# Fitting a nanobody to a helical patch on a bacterial DNA helicase

A surface that mixes greasy side chains with charged ones poses two problems at once. Nonpolar groups gain from being covered, whereas charges give up their water at a cost unless a suitable partner replaces it. The site studied here, a mostly helical patch on a bacterial DNA helicase, was such a mixture, and the binder was a nanobody (VHH). All complexes were modelled and all binding outcomes predicted from them; nothing was measured.

Target sequence, possibly a single domain of the helicase: MAVEPEFFPQYDELPKEIKKKLKKQLSYLKDNPRHNSLQIHKLEGTDFLEFYIDKGYRCVFKQEGNVYKLYFVGTHKLIDRF

Starting nanobody: QVQLQESGGGLVQPGGSLRLSCAASGFTVSNSGLSWVRQAPGEGREWVSFISRDGGLIYYADSVKGRFTIARDNVKNTLYLLMDSLKSDDTAVYYCAKYYIISGDNVDYYWGQGTQVTVSS

Here is the predicted structure of the unmutated complex.
Amino acid sequence: MAVEPEFFPQYDELPKEIKKKLKKQLSYLKDNPRHNSLQIHKLEGTDFLEFYIDKGYRCVFKQEGNVYKLYFVGTHKLIDRF
Amino acid sequence: QVQLQESGGGLVQPGGSLRLSCAASGFTVSNSGLSWVRQAPGEGREWVSFISRDGGLIYYADSVKGRFTIARDNVKNTLYLLMDSLKSDDTAVYYCAKYYIISGDNVDYYWGQGTQVTVSS
């Protein structure tokens, strides 16, 4: 799994409980990307995908070959401006 | 004022080891998200490692996993990169970097001056 550098501050600024949920969701993405809690879908009009972290938080990514690349994490309000 | 000063680079043979240091002032390294970034001649910058503010995320690029270790020393207020099993592909200028929030969700970085690492047989 790869990470865009822009992701680091976004992760670092997440609330502690959201960081914990994100780690759980990332383990599902690695081991079982069809896991129900992820609800992976394409961001309309883009090549990006997103998965749910919880009701208020999302992670934006791409699949590049056999590698998932993480681009953004944050509230769905911030990601809508993406 | 945030300042970052790298040191510890040098010429080393393949398979060798180096410890890079980044002396910090104007902030506390133990409470800061910090990165090591390298740039080889004619190439773009590559994020080599990151340690989050709370230490909960430690990132290494795939090219350095298992060989490099990022660490912070609160007493000396210094960030380290411990490099083992060095390869010619590791030859680059190494920078430490600290992010800061400009406004809202906009981010920029403070950079050090860099320290040269050269791995040659």
């Amino acid at each position: 799994m790869a990470v865009e550098p822009e992701f680091f501050p976004q992760y670092d600024e997440l609330p502690k409980e959201i960081k914990k949920k994100l780690k759980k969701q990332l383990s599902y993405l690695k081991d079982n990307p069809r896991h129900n809690s992820l609800q992976i879908h394409k961001l309309e009009g883009t090549d990006f995908l997103e998965f749910y972290i919880d009701k208020g938080y999302r992670c934006v990514f791409k699949q590049e070959g056999n590698v998932y690349k993480l681009y953004f994490v944050g509230t769905h309000k911030l990601i809508d401006r993406f | 004022q945030v300042q970052l000063q790298e040191s510890g680079g040098g010429l080393v043979q393949p398979g060798g080891s180096l410890r890079l240091s980044c002396a910090a002032s104007g902030f506390t390294v133990s409470n800061s998200g910090l990165s090591w970034v390298r740039q080889a001649p004619g190439e773009g910058r590559e994020w080599v490692s990151f340690i989050s503010r709370d230490g909960g995320l430690i990132y290494y690029a795939d090219s350095v996993k298992g060989r490099f270790t990022i660490a912070r020393d609160n007493v000396k207020n210094t960030l380290y990169l411990l490099m083992d099993s060095l390869k010619s592909d590791d030859t680059a200028v190494y920078y430490c970097a600290k992010y800061y929030i400009i406004s809202g969700d906009n981010v920029d970085y403070y950079w050090g001056q860099g320290t040269q690492v050269t791995v040659s047989s």

Numbering runs sequentially along each chain and follows no antibody convention. A script chose each substitution and applied it to the best design so far, called the incumbent.

## CDR2 and its neighbours along the target's N-terminal stretch

What the F50W mutant did to predicted binding, relative to the starting design, was reduce it. The binder's Phe50, in CDR2, had rested against target Phe8 and Asp12, whereas tryptophan touched only Phe8. An unfavorable approach between binder Asp54 and target Asp12 also disappeared, without making up the difference. The larger ring probably fitted this space less well, and Phe50 stayed.

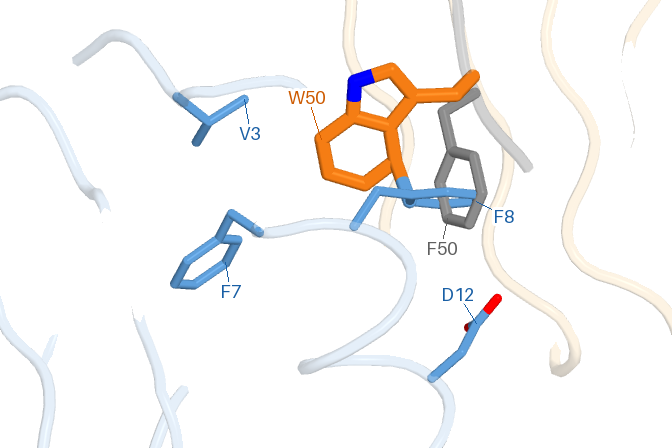
F50W near target Val3, Phe7, Phe8 and Asp12, with the old side chain in gray, the new one in orange and target residues in blue. Throughout, dashed lines are the polar contacts of just the one model drawn; the text follows the consensus of the predictions, so the two can differ.

G56D rendered the binder more potent in the prediction, and this mutant became the incumbent. Gly56, in CDR2, had offered only a backbone hydrogen bond to target Lys23. Aspartate formed a salt bridge with that lysine and both lay against and hydrogen-bonded to target Tyr11. Meanwhile, binder Ser52 eased off Tyr11, and binder Asp54 no longer sat close to target Asp12. A carboxylate suits a spot bordered by an amine and a phenol, which plausibly explained the gain.

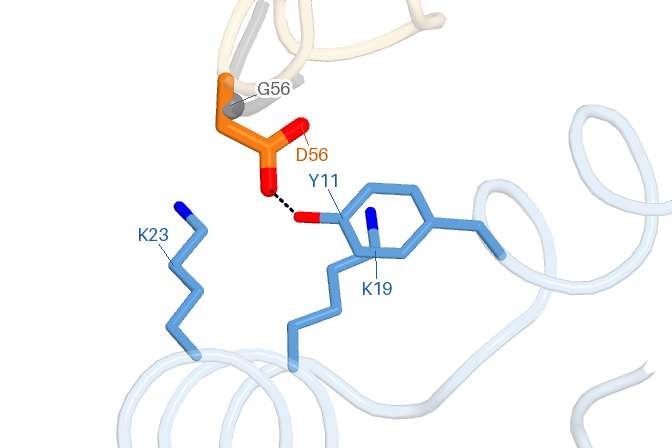
G56D with target Tyr11, Lys19 and Lys23.

A change was made in CDR3: Y99H. Computed binding was about the same, so Tyr99 remained. Histidine preserved the tyrosine's packing against target Pro9 and Asp12 and its hydrogen bond to Asp12, but dropped the bond to Glu13. New contacts elsewhere may have compensated, as binder Gly33 and Arg53 gained interactions with Asp12 and binder Ser52 returned to target Tyr11.

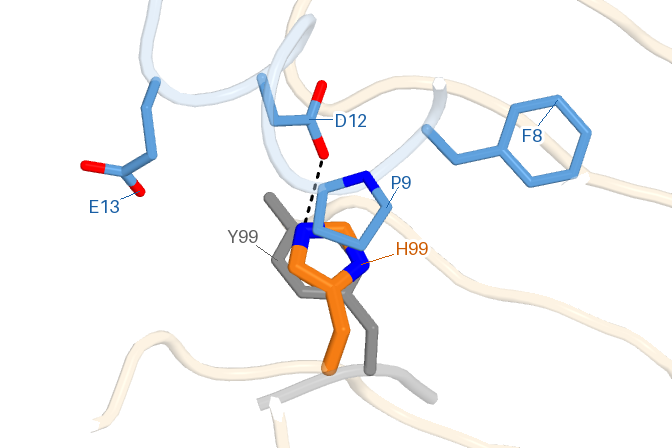
Y99H with target Phe8, Pro9, Asp12 and Glu13.

The effect of S52Q on predicted binding was to reduce it sharply. The binder's Ser52, in CDR2, had only grazed target Tyr11 and Asp12, yet the glutamine mutant could not be placed reliably on the target and was discarded. A residue with little contact may still matter because it is small, although there was no trustworthy structure to confirm crowding.

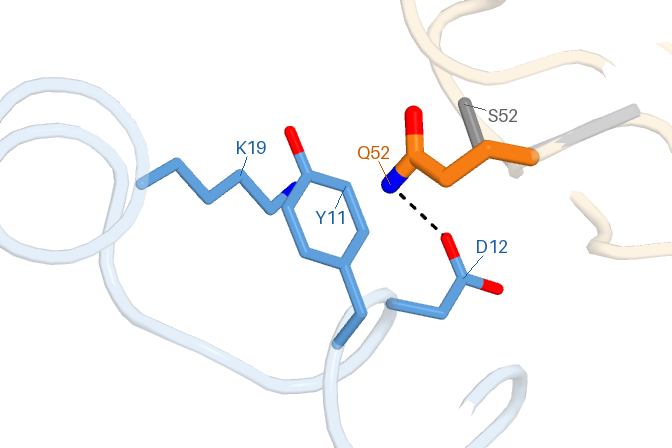
S52Q with target Tyr11, Asp12 and Lys19.

F50Y left the binder neither more nor less potent in the model, and it was not adopted. The ring still met target Phe8 and Asp12, and its new hydroxyl hydrogen-bonded to Asp12. However, binder Tyr99 lost its own bond to that aspartate. The carboxylate seemed simply to have changed partners, so the new bond brought no net benefit.

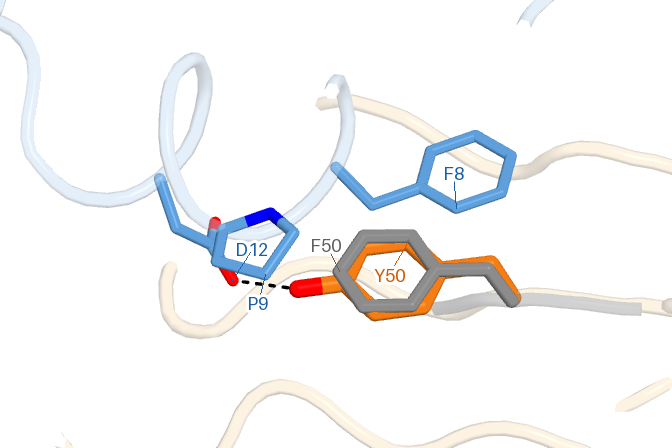
F50Y with target Phe8, Pro9 and Asp12.

## Around the target's acidic pair

The next substitution was G33A, in CDR1. The predicted outcome was an improvement, and Ala33 was carried forward. Glycine had scarcely reached target Asp12, whereas the alanine methyl settled against it. The binder's Arg53 also gained packing and a salt bridge with Asp12. The benefit may therefore have come both from filling a small gap and from seating a nearby charge better.

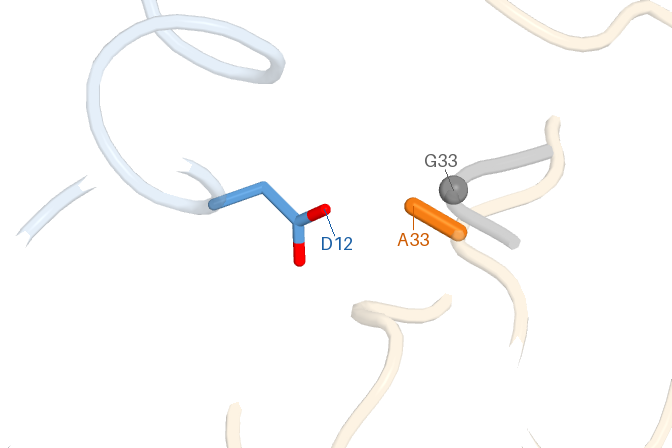
G33A with target Asp12.

What R53I did to modelled binding was weaken it greatly, and the incumbent stood. The binder's Arg53, in CDR2, had formed salt bridges with target Asp12 and Glu13, along with packing and a backbone hydrogen bond to Asp12. With isoleucine, no dependable binding arrangement emerged. A branched hydrocarbon cannot compensate carboxylates, which was probably part of the trouble.

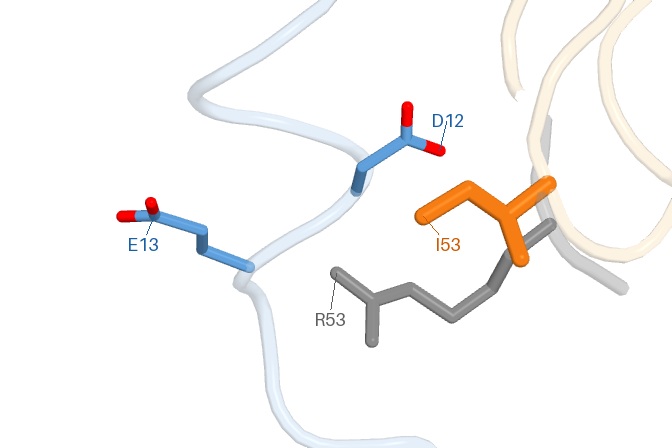
R53I with target Asp12 and Glu13.

## The CDR3 flank and the CDR2 turn

D105L made the binder no more and no less potent by prediction, so Asp105 was retained. This CDR3 aspartate had formed a salt bridge with target Arg81, while leucine leaned on target Phe72 and Leu78 instead. An ionic contact had apparently been exchanged for nonpolar contact of similar worth.

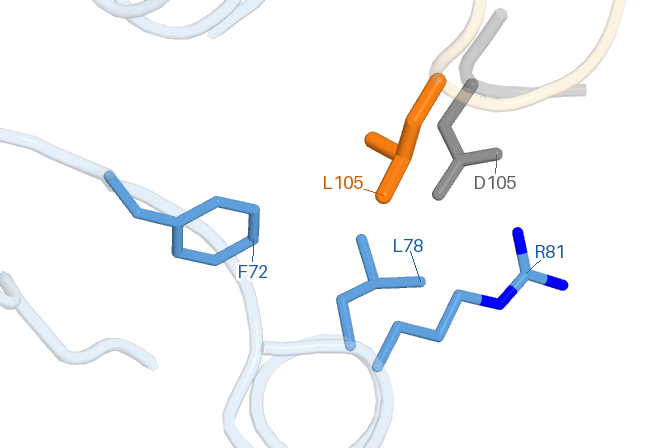
D105L with target Phe72, Leu78 and Arg81.

Another change was made in CDR2: D56W. Expected binding was essentially unchanged, and Asp56 stayed. Tryptophan gave up the aspartate's polar bonds to target Tyr11 and Lys23, but still lay against both and extended to Leu26. Binder Ser52 and Asp54 picked up contact with Tyr11, with Asp54 hydrogen-bonding to it while losing its salt bridge to target Lys19. The loop appeared to have found a different, roughly equivalent set of interactions.

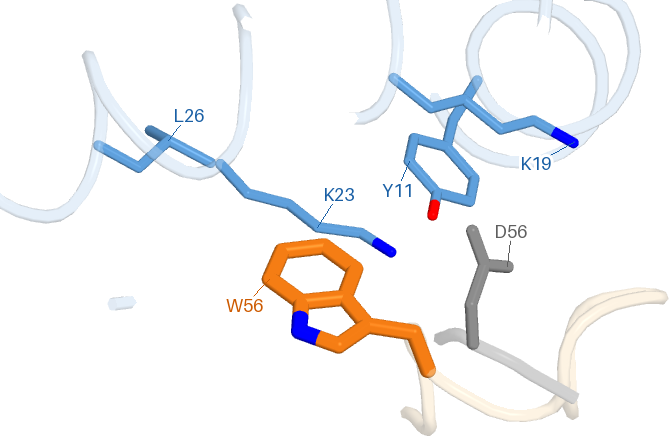
D56W with target Tyr11, Lys19, Lys23 and Leu26.

Relative to the incumbent, the R53A mutant reduced predicted binding and was set aside. Alanine preserved the backbone hydrogen bond to target Asp12, but lost the arginine's packing there and its salt bridges to Asp12 and Glu13. This suggested that the arginine side chain itself contributed. The penalty was milder than with isoleucine, which may have added awkward bulk to the loss of charge.

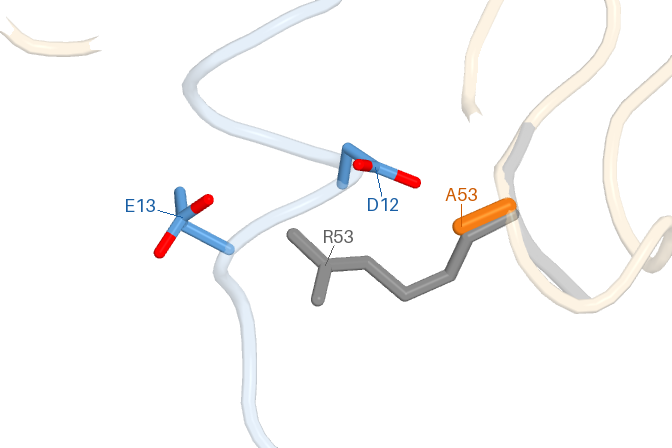
R53A with target Asp12 and Glu13.

## The nonpolar patch and the margins of the site

L57W rendered the binder more potent in the calculation and gave a new incumbent. Leu57, in CDR2, had touched only target Tyr11. Tryptophan kept that contact and spread across target Val3, Phe7 and Phe8. These side chains offer a broad nonpolar surface, and covering it with a flat indole was the likely source of the gain.

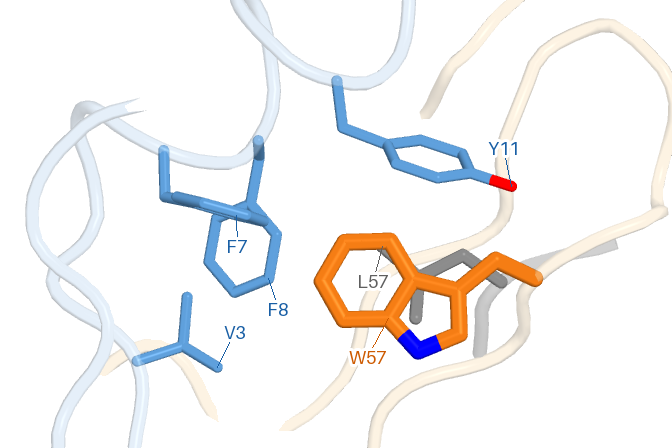
L57W with target Val3, Phe7, Phe8 and Tyr11.

Further along CDR2 came Y59H. The predicted outcome was no real change, and Tyr59 was kept. Histidine sat against target Val3 and Phe8 as tyrosine had, so a smaller ring seemed adequate. Binder Arg53 also came near the like charge of target Lys19, with no evident net cost.

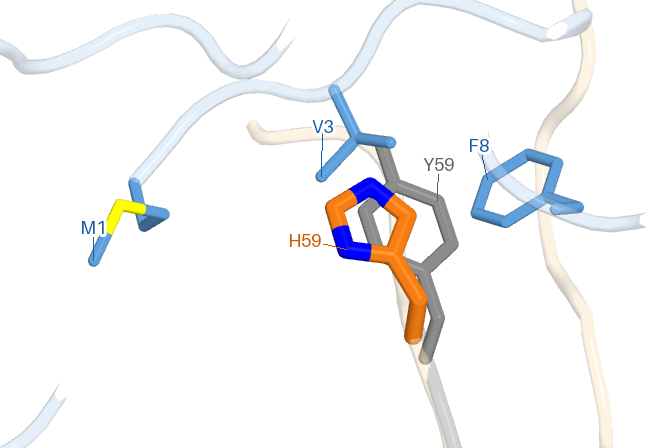
Y59H with target Met1, Val3 and Phe8.

What D105G did to computed binding was essentially nothing, and the incumbent held. By this stage, binder Asp105 rested against target Leu78 and no longer formed its salt bridge to Arg81. Glycine made no persistent contact at all. That the whole side chain could be removed suggested that this position contributed little.

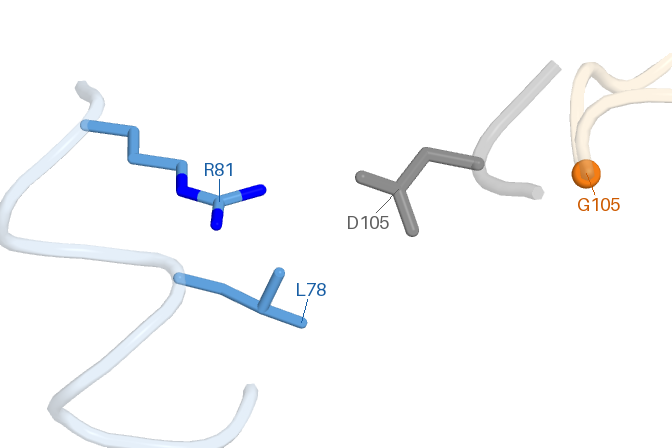
D105G with target Leu78 and Arg81.

D56F made the binder far less potent by prediction and was rejected. Binder Asp56 had packed against and hydrogen-bonded to target Tyr11 and Lys23, and had paired with the lysine's charge. The phenylalanine mutant yielded no credible complex. Losing the carboxylate was an incomplete explanation, since tryptophan had been tolerated here. Perhaps the newly installed Trp57 left less room for a ring next door, but both the substitution and its background differed, so the cause remained uncertain.

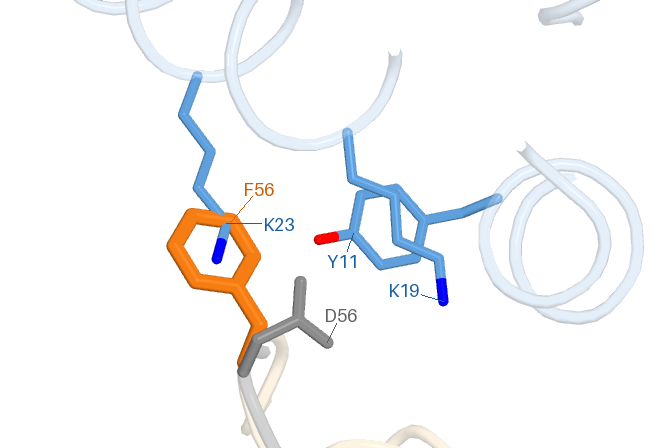
D56F laid onto the earlier design's pose, with target Tyr11, Lys19 and Lys23.

The substitution D105L was then repeated, now with Trp57 present. Modelled binding was about level with the incumbent, which kept its aspartate. Leucine touched target Leu78, just as Asp105 did. Even beside a nonpolar partner, a greasier side chain offered no apparent advantage at this position.

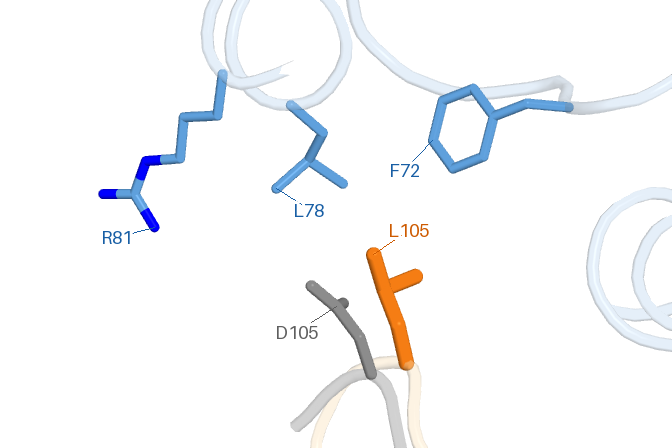
D105L beside target Phe72, Leu78 and Arg81.

The effect of Y59K on predicted binding was a large reduction, so Tyr59 remained. Lysine kept the tyrosine's contact with target Phe8 but lost Val3, and binder Asp56 stopped packing against target Tyr11. Given that histidine had been tolerated, the position seemed to prefer a flat, largely uncharged ring to a flexible chain bringing a charge near nonpolar groups.

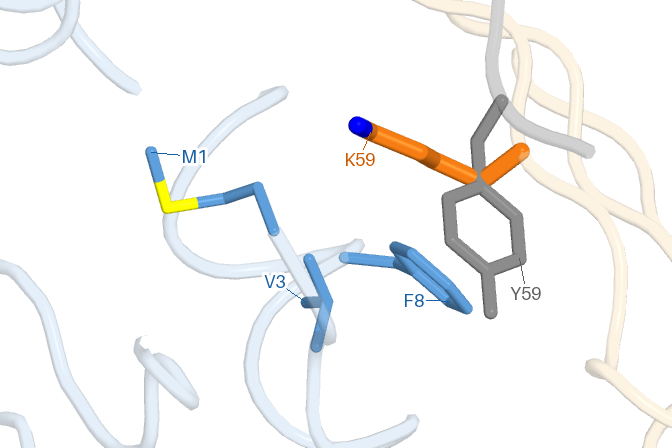
Y59K with target Met1, Val3 and Phe8.

## The binder residues facing target Asp12

A33S rendered the binder less potent in the model, and Ala33 was retained. Serine replaced the alanine's packing against target Asp12 with a hydrogen bond, while binder Tyr99 lost its packing against target Glu13. A hydroxyl must shed water to bond within an interface, and here the exchange may have been worth less than a snug methyl group.

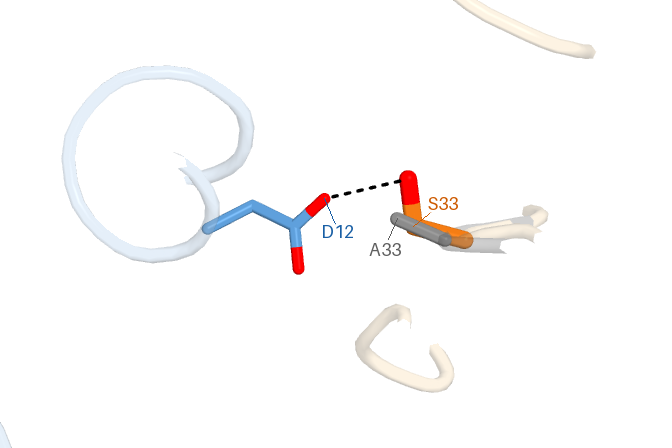
A33S with target Asp12.

A change was made at binder Ser52: S52H. The outcome was a steep decline in predicted binding, and the mutant was dropped. Serine lay against target Tyr11 in this incumbent, whereas the histidine mutant had no convincing placement. Glutamine and histidine differ chemically but are both larger than serine, so lack of room was the simplest inference.

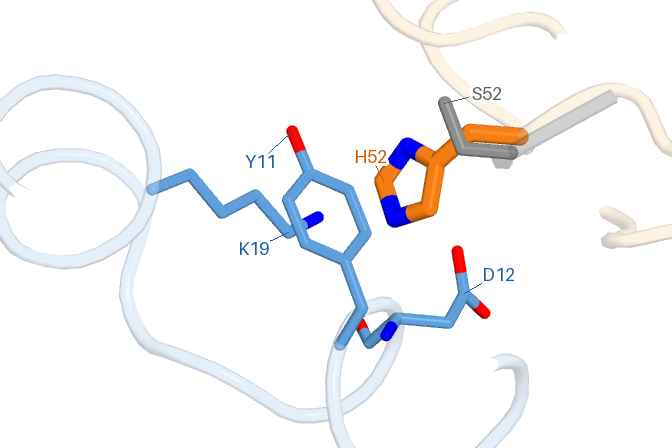
S52H laid onto the earlier design's pose, with target Tyr11, Asp12 and Lys19.

What R53Y did to expected binding was lower it severely, leaving the incumbent in place. Tyrosine still pressed against target Asp12, but the backbone hydrogen bond and the salt bridges to Asp12 and Glu13 were gone. Alanine had kept that backbone bond and suffered less, suggesting that an unsuitable bulky group could disturb the loop as well as remove its charge.

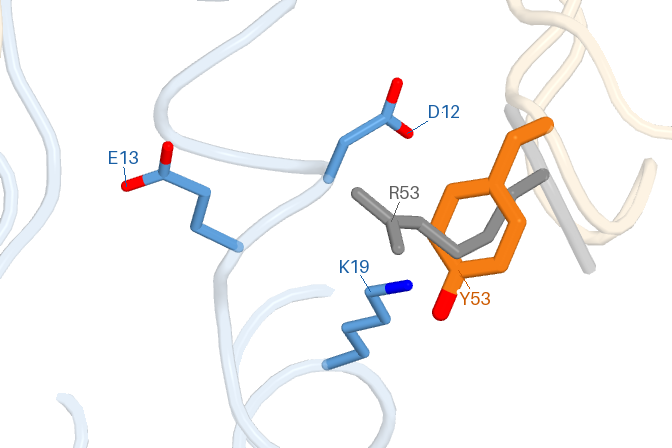
R53Y with target Asp12, Glu13 and Lys19.

## The interface as a whole

The best design carried G33A, G56D and L57W. It was predicted to bind far better than the starting nanobody, although confidence in its modelled interface was only moderate.

Final nanobody: QVQLQESGGGLVQPGGSLRLSCAASGFTVSNSALSWVRQAPGEGREWVSFISRDGDWIYYADSVKGRFTIARDNVKNTLYLLMDSLKSDDTAVYYCAKYYIISGDNVDYYWGQGTQVTVSS

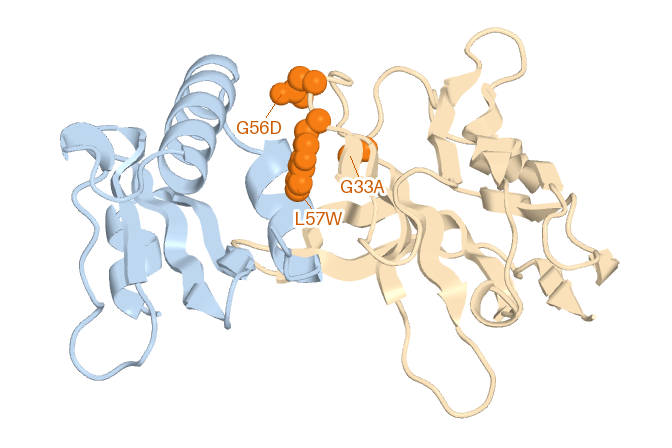
The whole final complex, with the target in pale blue, the binder in pale orange and the side chains that differ from the start as orange spheres.

The predictions favored an interface carried mainly by CDR2, with charges matched locally. On the binder, that meant arginine at 53 facing target Asp12 and Glu13, and aspartate at 56 facing target Lys23 and Tyr11, although tryptophan at 56 did about as well while position 57 was still leucine. Over the target's nonpolar patch around Phe8, they favored rings: tryptophan at binder position 57, tyrosine or histidine at 59, and phenylalanine or tyrosine at 50. Close to target Asp12 and Tyr11, they favored small residues, with alanine at 33 and serine at 52. Binder position 99 accepted tyrosine or histidine, and 105 was indifferent to the substitutions tried. Binder Trp47, Asp54 and Val107 also touched the target but were never varied.

The changes to avoid, by these predictions, were replacing the binder's Arg53, enlarging Ser52, and placing lysine at 59, tryptophan at 50, serine at 33 or phenylalanine at 56 beside Trp57. A new hydrogen bond or a bigger side chain was not enough in itself, and additions tended to be favored where they suited the facing surface and left the main neighbouring interactions intact.